Researcher: The target is SlyA, a transcriptional regulator from Pseudomonadota, and the binder is an antibody Fv.

Target sequence: MEESLDQNSQVIGESDHVFGLIKTVRKQMRAEIDRRMEALALTDAQWRLVLLLADGGGGTASELARRSMQSSGGMTRAIDRLESKGIIRRVRSNEDRRVVNLELTDKGHFAANRVPAIVHEVNEQVLMDFNAEDVKLLKGYLLRILTTL

Starting design: VH: QVQLVQSGAEVKKPGSSVKVSCKASGGSFSDLHISWVRQAPGQGLEWMGGIFPIYGVTNYAQKFQGRVTITADESTSTAYMELSSLRSEDTAVYYCARFQPASKYWFFDHGEYLDIWGQGTTVTVSS VL: QSALTQPASVSASPGQSITISCTGTSSVIGYGFYPSWYQQHPGKAPKLLIFDVTRRASGVSHRFSGSKSGNTASLTISGLQAEDEADYYCASAIGSFSLVFGTGTKVTVL

Here is the predicted structure of the unmutated complex.
């Protein structure tokens, strides 16, 4: 029993280490984006919602919370705060008055202009020591993993 | 912008193979994903498989596994779909199309879709 | 045997609204899936109408709208016009760059 587990543990340990690194990279990139968004006075929930709407992802509050992977309570507070800042507005559906959609205002579009640039700057910074061939190899490996699933 | 132009119609005998080409123009071939979709007469659309040409990564629908081979030639910006052991029920229009993510941001859930389609290639399998 | 089921046909008079459903299991169109819709006129290649559940492709009329609830996506065509007579397909990307199409719906404008 232990000998079988030892073989599996070594294989599992190697694969766990790879995906532990992927998780850590994602976490650290998010933290850096959040840090830079403080210059826009936007919390994590707020800049995600602004970027999601700017990317053409309008919809209901519950749908937007799901896409941005936020709790409904956190999303509600982000919506209220952004609405009080004049960045977004609530719009009731003509087809079903129980449905409330979110939209960027004109002020919201101006605020949203900086968010994509900050995200891009972080993405570029993370890869700055990699040449084009390195990036191509990395993408190829990740795509091969995805087609296995 | 990006256009996909396919090879002309083919008439084939049962048991033979067909190879359809799909040339991309008007944009970068890099990071392009080409899907192949067929439609038998009077029938619906059926996804067959696809390729990331720059990376050589392919995937196939289970129904076509073992009979379909999708390849690409980066130098000519052309993808190919080859279907072997043809039968009469393989008579169809074969489309190539570009597979695209709905968002460029890694931290959102989003869908994928086929935004640009080739004109289609009619393949007729008859004796 | 498509994993996404649509009504075979829908008809209505000009100016009316129609809704086309697209239903499957949770593993194909449930939580975390964001279907798209395609229009196909006879003899033509399909054309993207709606992606990411609700987003209209460039140049698509605001008469077309998409929605999703549970395991069902819906395409609504308001103010039906003669040129809307076509076949309509939903599709769902099911991971690993794979796609599943719905069974298709023929729309007839009376």
């Amino acid at each position: 029993m232990e000998e079988s587990l030892d073989q599996n543990s070594q294989v599992i340990g190697e694969s766990d280490h790879v995906f532990g690194l992927i998780k850590t990279v994602r976490k650290q990139m998010r933290a850096e984006i959040d840090r830079r968004m403080e210059a826009l006075a936007l919390t994590d929930a707020q800049w995600r919602l602004v970027l999601l709407l700017a990317d053409g992802g309008g919809g209901t509050a519950s749908e937007l919370a799901r896409r941005s992977m936020q709790s409904s309570g956190g999303m509600t507070r982000a919506i209220d705060r952004l609405e009080s800042k004049g960045i977004i507005r609530r719009v009731r559906s003509n087809e079903d008055r129980r449905v409330v959609n979110l939209e960027l205002t004109d002020k919201g579009h101006f605020a949203a202009n900086r968010v994509p640039a900050i995200v891009h700057e972080v993405n570029e910074q993370v890869l700055m020591d990699f040449n084009a061939e390195d990036v191509k190899l990395l993408k190829g490996y990740l795509l091969r993993i995805l087609t296995t699933l | 912008q990006v256009q996909l132009v396919q090879s002309g119609a083919e008439v084939k005998k049962p048991g033979s193979s067909v190879k359809v080409s799909c040339k991309a123009s008007g944009g970068s071939f890099s990071d392009l994903h080409i899907s192949w979709v067929r439609q038998a007469p009077g029938q619906g659309l059926e996804w067959m498989g696809g390729i990331f040409p720059i990376y050589g990564v392919t995937n196939y629908a289970q129904k076509f596994q073992g009979r379909v081979t999708i390849t690409a030639d980066e130098s000519t910006s052309t993808a190919y779909m080859e279907l072997s052991s043809l039968r009469s029920e393989d008579t169809a229009v074969y489309y190539c199309a570009r597979f695209q993510p709905a968002s460029k941001y890694w931290f959102f859930d989003h869908g994928e879709y086929l935004d640009i389609w080739g004109q289609g290639t009619t393949v007729t399998v008859s004796s | 045997q498509s994993a996404l089921t649509q009504p075979a046909s829908v008809s209505a008079s000009p100016g009316q609204s129609i809704t086309i459903s697209c239903t499957g299991t949770s593993s194909v169109i449930g939580y975390g899936f964001y279907p798209s819709w395609y229009q196909q006129h006879p003899g033509k290649a399909p054309k993207l109408l709606i992606f990411d559940v609700t987003r209209r492709a460039s140049g698509v009329s605001h008469r077309f709208s998409g929605s999703k609830s549970g395991n069902t996506a819906s395409l609504t065509i308001s103010g039906l016009q003669a040129e809307d007579e076509a076949d309509y397909y939903c599709a769902s990307a099911i991971g690993s760059f794979s796609l599943v199409f719905g069974t298709g719906t023929k729309v007839t404008v009376l």

Where is the site?

Modeller: Numbering each chain sequentially, the VH CDR-H3 aromatics lie against target W47, L51 and L52. VL meets target R66 and R67, while CDR-H2 and CDR-L3 cover the target helix from K136 to T147. All structures and effects on binding here are computed, not measured.

Researcher: Is complex formation favoured or disfavoured by VH F99Q + VL G95R?

Modeller: Favoured, in the prediction, and this becomes the parent. VL G95 has no steady contact, whereas arginine reaches target L149, resting against it and hydrogen bonding to its backbone. VH position 99 stays out of contact. The added reach may help, but neither edit is isolated.

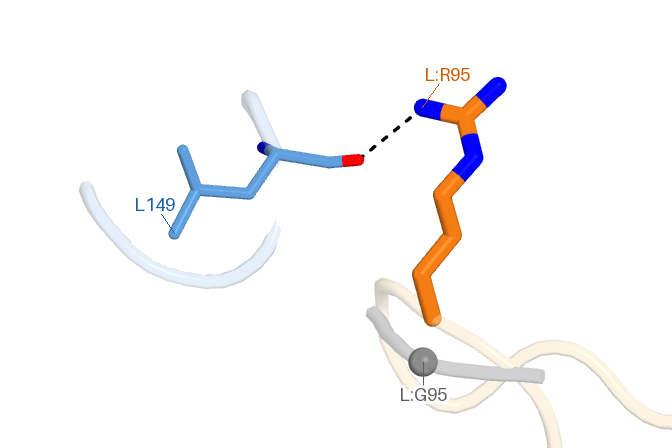
VL G95R beside target L149, with the old side chain gray, the new one orange and target residues blue. These views use one predicted model apiece and draw its polar contacts as dashes; some don't hold up in repeat predictions, and the text doesn't count them.

Researcher: Does VH I54L + VL Y31F make the association less stable?

Modeller: No, predicted stability is about the same, so the parent stays. Leucine lies against target K136 as isoleucine does. VL F31, lacking the hydroxyl, lets go of target R66, and VH D109 loses its backbone bond to target R67. VH F107 gains target I33, perhaps compensating.

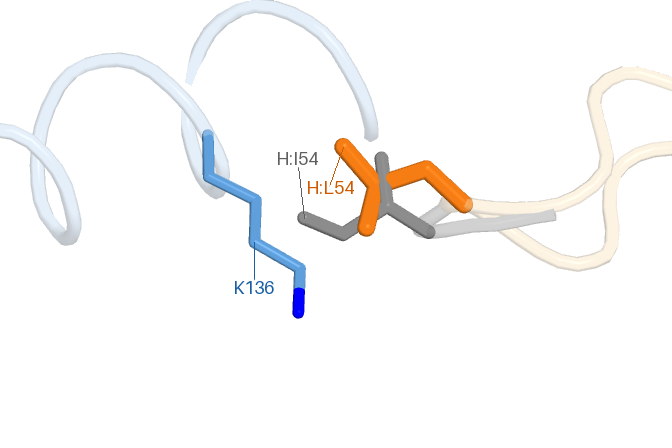
VH I54L beside target K136.

Researcher: Does VH D31L + VH F108V + VL T54L + VL S96V improve binding, or is it a liability?

Modeller: It's a predicted liability. The VH F108 ring spans target R48, L51, L52 and S68, while the smaller valine reaches only L52, a plausible cost. VL V96 touches target L146 but lacks serine's hydrogen bonds to the backbone there. VH L31 loses a faint contact with target K139, and VL L54 only grazes the target.

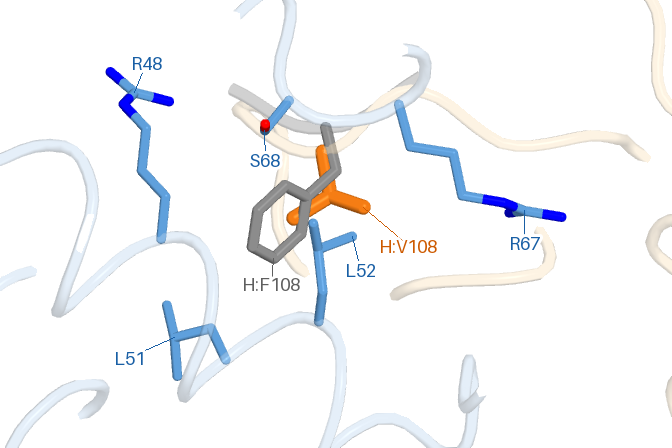
VH F108V among target R48, L51, L52, R67 and S68.

Researcher: Is the complex favoured by VH F52D + VH I54L + VL Y34R + VL S96N?

Modeller: It's strongly disfavoured in the model, with no reliable placement to read contacts from. In the parent, VH F52 covers target L143 and VL Y34 lies against target R67. Aspartate beside leucine and arginine beside arginine both seem poor matches, though the cause is unresolved.

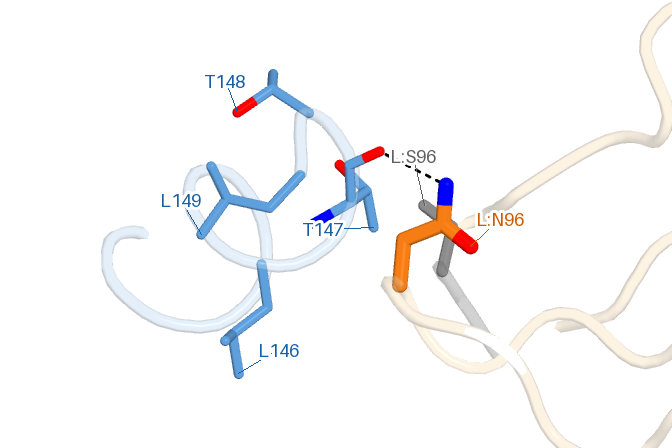
VL S96N near target L146, T147, T148 and L149.

Researcher: Does VH Y55W + VH A102S + VH Y105F + VH W106Y destabilise the association?

Modeller: Yes, it's predicted to be far less stable, and the docking is uncertain. The parent's VH Y55 fits along target K136, K139, G140 and L143, hydrogen bonding to K139. VH Y105 covers target L51 and D55, and VH W106 contacts target M29 and I33. These swaps keep aromatic rings, so particular sizes and polar groups may matter.

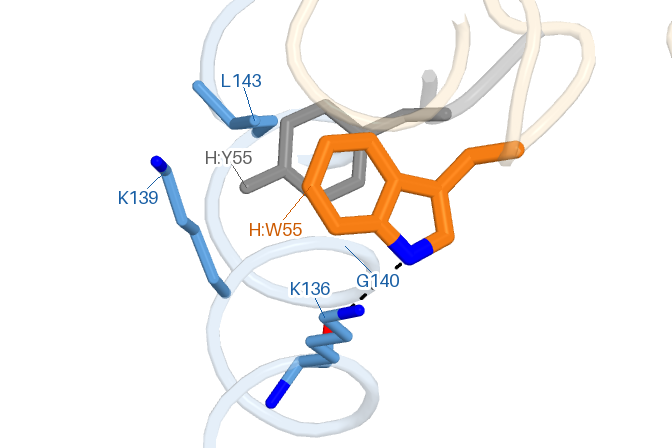
VH Y55W beside target K136, K139, G140 and L143.

Researcher: Is VH Y55W + VH Y105G + VL D52E + VL R95N an improvement or a liability?

Modeller: A large predicted liability, again without a dependable pose. Glycine removes the ring that covers target L51. Glutamate lengthens the VL side chain that forms a salt bridge with target R67, and asparagine shortens the one reaching target L149. Any of these, or the bulkier tryptophan, could contribute.

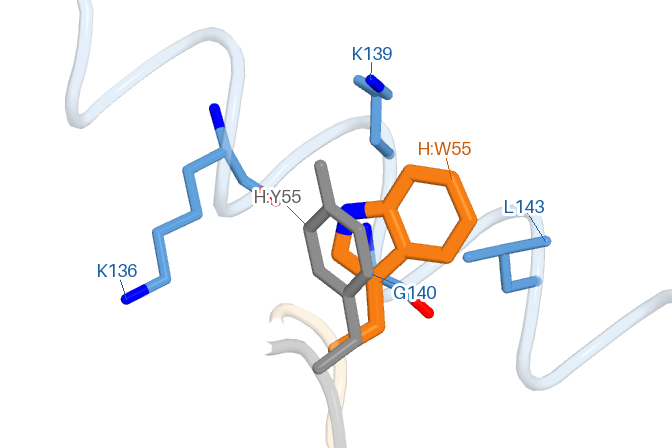
VH Y55W laid onto the parent's pose, with target K136, K139, G140 and L143.

Researcher: Is complex formation favoured or disfavoured by VH D109P + VL R95S?

Modeller: Neither; predicted formation is essentially unaffected, and the parent stays. Proline gives up the backbone bond to target R67 and settles against M69. Serine loses target L149. VL D52 loses its salt bridge but gains a backbone hydrogen bond with target R66, which VL V53 also touches. The new contacts may offset the losses.

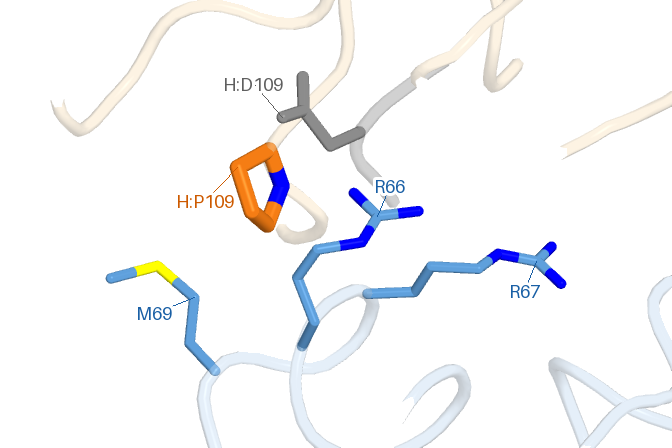
VH D109P near target R66, R67 and M69.

Researcher: Does VH A102N + VH S103H + VH F107L + VL D52G make the association less stable?

Modeller: Yes, it's predicted to be less stable, and the binder shifts. VH L107 loses phenylalanine's contacts with target W47, L51 and V119, and VL G52 has no charge to pair with target R67. VH H103 now meets R67, while VH N102 still just brushes target D55. The lost hydrophobic cover and salt bridge probably outweigh that gain.

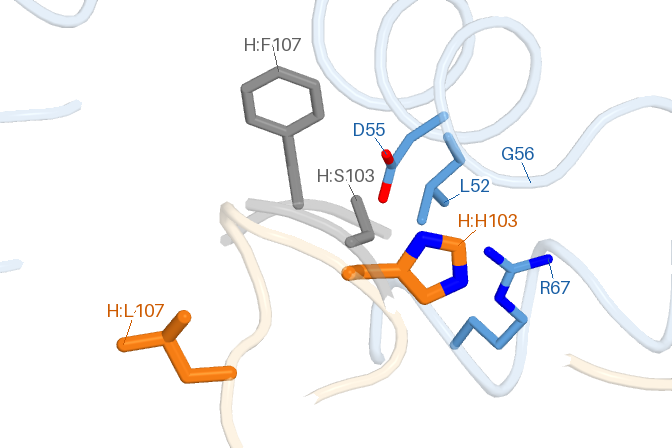
VH F107L and VH S103H, with the old binder laid onto the new pose, near target L52, D55, G56 and R67.

Researcher: Does VH F52D + VH Y55F + VL Y34K + VL S96F improve binding?

Modeller: It's a large liability in the prediction. VH D52 hardly reaches target L143, and VL K34 leaves target R67, only skimming R66. VH F55 keeps tyrosine's packing without the bond to target K139. VL F96 trades hydrogen bonds for hydrophobic contact with target L143 and L146. As in trial 4, charges replace the rings at VH 52 and VL 34, making both suspects.

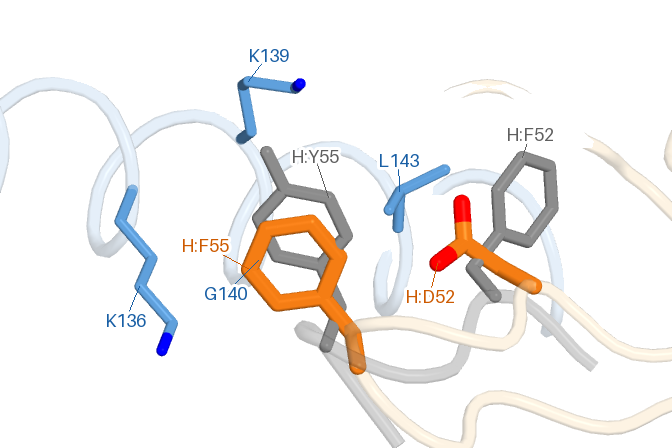
VH Y55F and VH F52D beside target K136, K139, G140 and L143.

Researcher: Does VH T58L + VL D52E + VL V53F + VL R95L favour the complex?

Modeller: It's predicted to disfavour it strongly, leaving no trustworthy pose. In the parent, VH T58 and VL V53 make little or no contact, while VL D52 holds target R67 and VL R95 reaches target L149. Glutamate keeps the charge but may misplace it, or the added bulk may crowd CDR-L2.

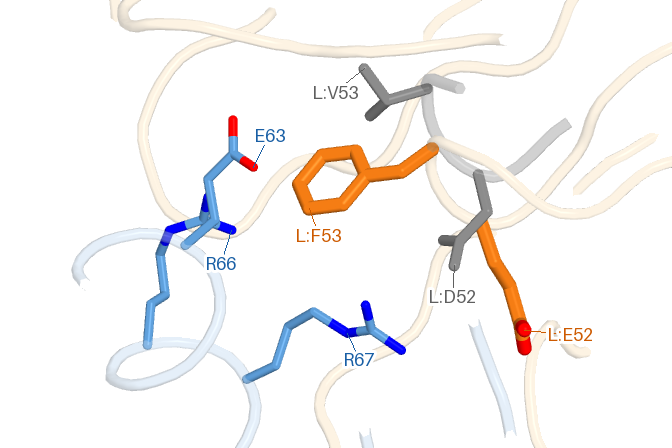
VL D52E and VL V53F near target E63, R66 and R67.

Researcher: Is the association less stable with VH W106E + VL F97W?

Modeller: Yes, much less in the model, and the binder moves. Glutamate keeps none of tryptophan's contacts with target R26, M29, R30, I33 and N123. VL W97 retains target T147 but loses L143 and L146, and VH F107 leaves target L51. Lost hydrophobic contact is a likely explanation.

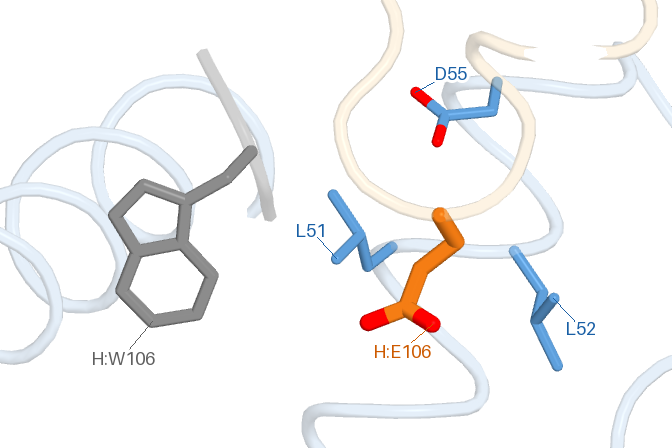
VH W106E, with the old binder laid onto the new pose, near target L51, L52 and D55.

Researcher: Does VH I54L + VH P101R + VH H110S + VL Y31F improve binding, or is it a liability?

Modeller: It improves predicted binding and becomes the parent. VH L54 and VL F31 preserve contact with target K136 and R66. VH R101 makes no steady contact, VH S110 only brushes target R67, and some contacts elsewhere disappear, so the contacts don't explain the gain. Since VH I54L + VL Y31F is neutral in trial 2, the CDR-H3 edits may help, perhaps by reshaping the loop.

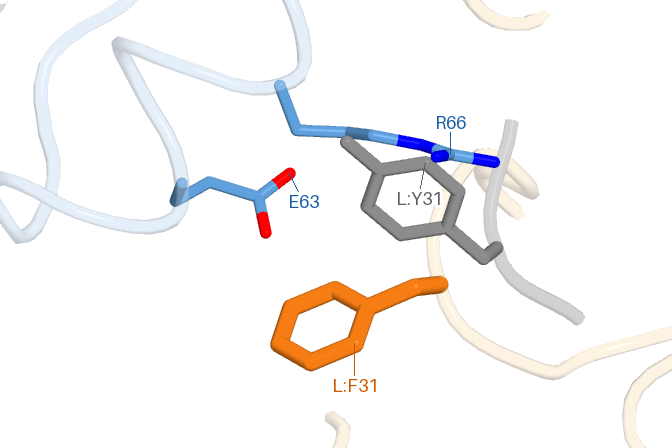
VL Y31F beside target E63 and R66.

Researcher: Is complex formation favoured or disfavoured by VH S28T + VL S98A?

Modeller: Neither, as modelled, so the parent stays. Neither position holds a steady contact before or after, which fits small changes passing unnoticed.

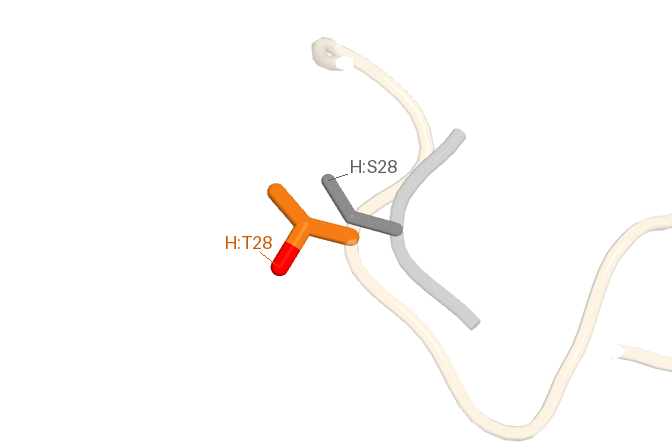
VH S28T, with no target residue close enough to draw.

Researcher: Does VH K104R + VH Y105S + VH F107Y + VL D52G make the association less stable?

Modeller: Yes, far less stable in the prediction. VH S105 loses target L51 and D55. VH Y107 leaves target W47 and L51 for V119 and a hydrogen bond to N123. VL G52 drops the salt bridge to target R67, while VH R104 stays marginal. Uncovering the hydrophobic patch and unpairing the arginine probably both hurt.

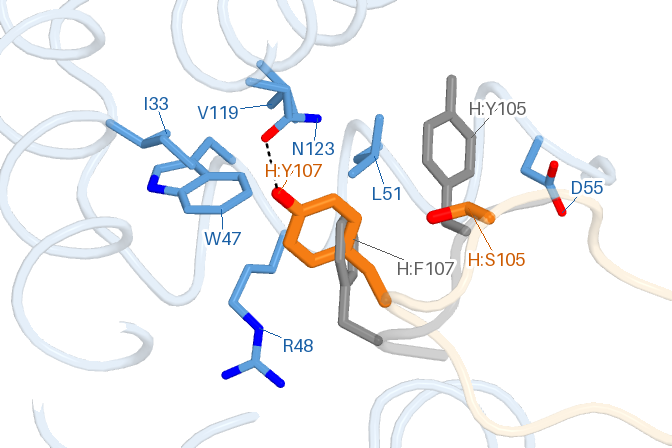
VH F107Y and VH Y105S among target W47, L51, D55, V119 and N123.

Researcher: Is VH Y105V + VH F108W an improvement or a liability?

Modeller: A large predicted liability. VH W108 keeps phenylalanine's partners and adds target R67, but VH V105 loses target L51 and D55. The missing tyrosine is the likelier cause, although tryptophan could also strain the fit.

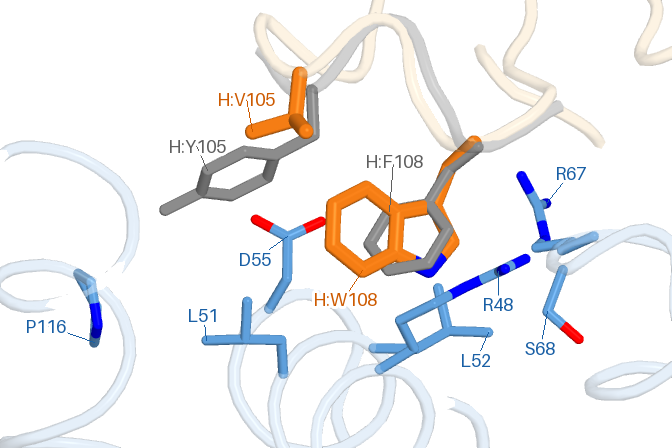
VH F108W and VH Y105V near target R48, L51, L52, D55, R67 and S68.

Researcher: Which design is best overall?

Modeller: The one from trial 12, carrying VH I54L + VH F99Q + VH P101R + VH H110S + VL Y31F + VL G95R. Its predicted binding is far better than the start's, with moderate confidence in the interface.

Final design: VH: QVQLVQSGAEVKKPGSSVKVSCKASGGSFSDLHISWVRQAPGQGLEWMGGIFPLYGVTNYAQKFQGRVTITADESTSTAYMELSSLRSEDTAVYYCARQQRASKYWFFDSGEYLDIWGQGTTVTVSS VL: QSALTQPASVSASPGQSITISCTGTSSVIGFGFYPSWYQQHPGKAPKLLIFDVTRRASGVSHRFSGSKSGNTASLTISGLQAEDEADYYCASAIRSFSLVFGTGTKVTVL

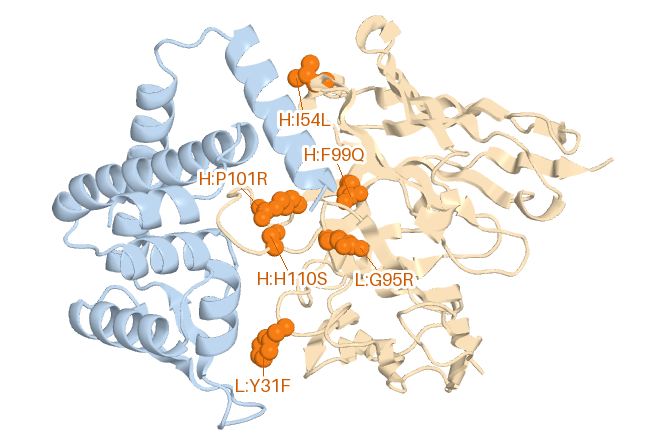
The final complex, with the target pale blue, the binder pale orange and side chains that differ from the start as orange spheres.

Researcher: What does this target want from a binder?

Modeller: The predictions favour aromatic cover for target W47, L51 and L52, supplied by VH Y105, F107 and F108. Every trial replacing VH Y105 fares far worse, even with phenylalanine. At target R67 they favour a short acid, VL D52, alongside the VL Y34 ring. Along target K136 to T147 they favour rings at VH F52, VH Y55 and VL F97, plus the large VH W106, which lies against target L143 in the final design.

They argue against shrinking those rings, replacing them with charges, enlarging VH Y55, or changing VL D52 to glycine or glutamate. There appears to be more freedom at VH 54, VH 109 and VL 31, and at CDR-H3 positions with little direct contact. Because the edits come in groups, each single-position preference remains an inference.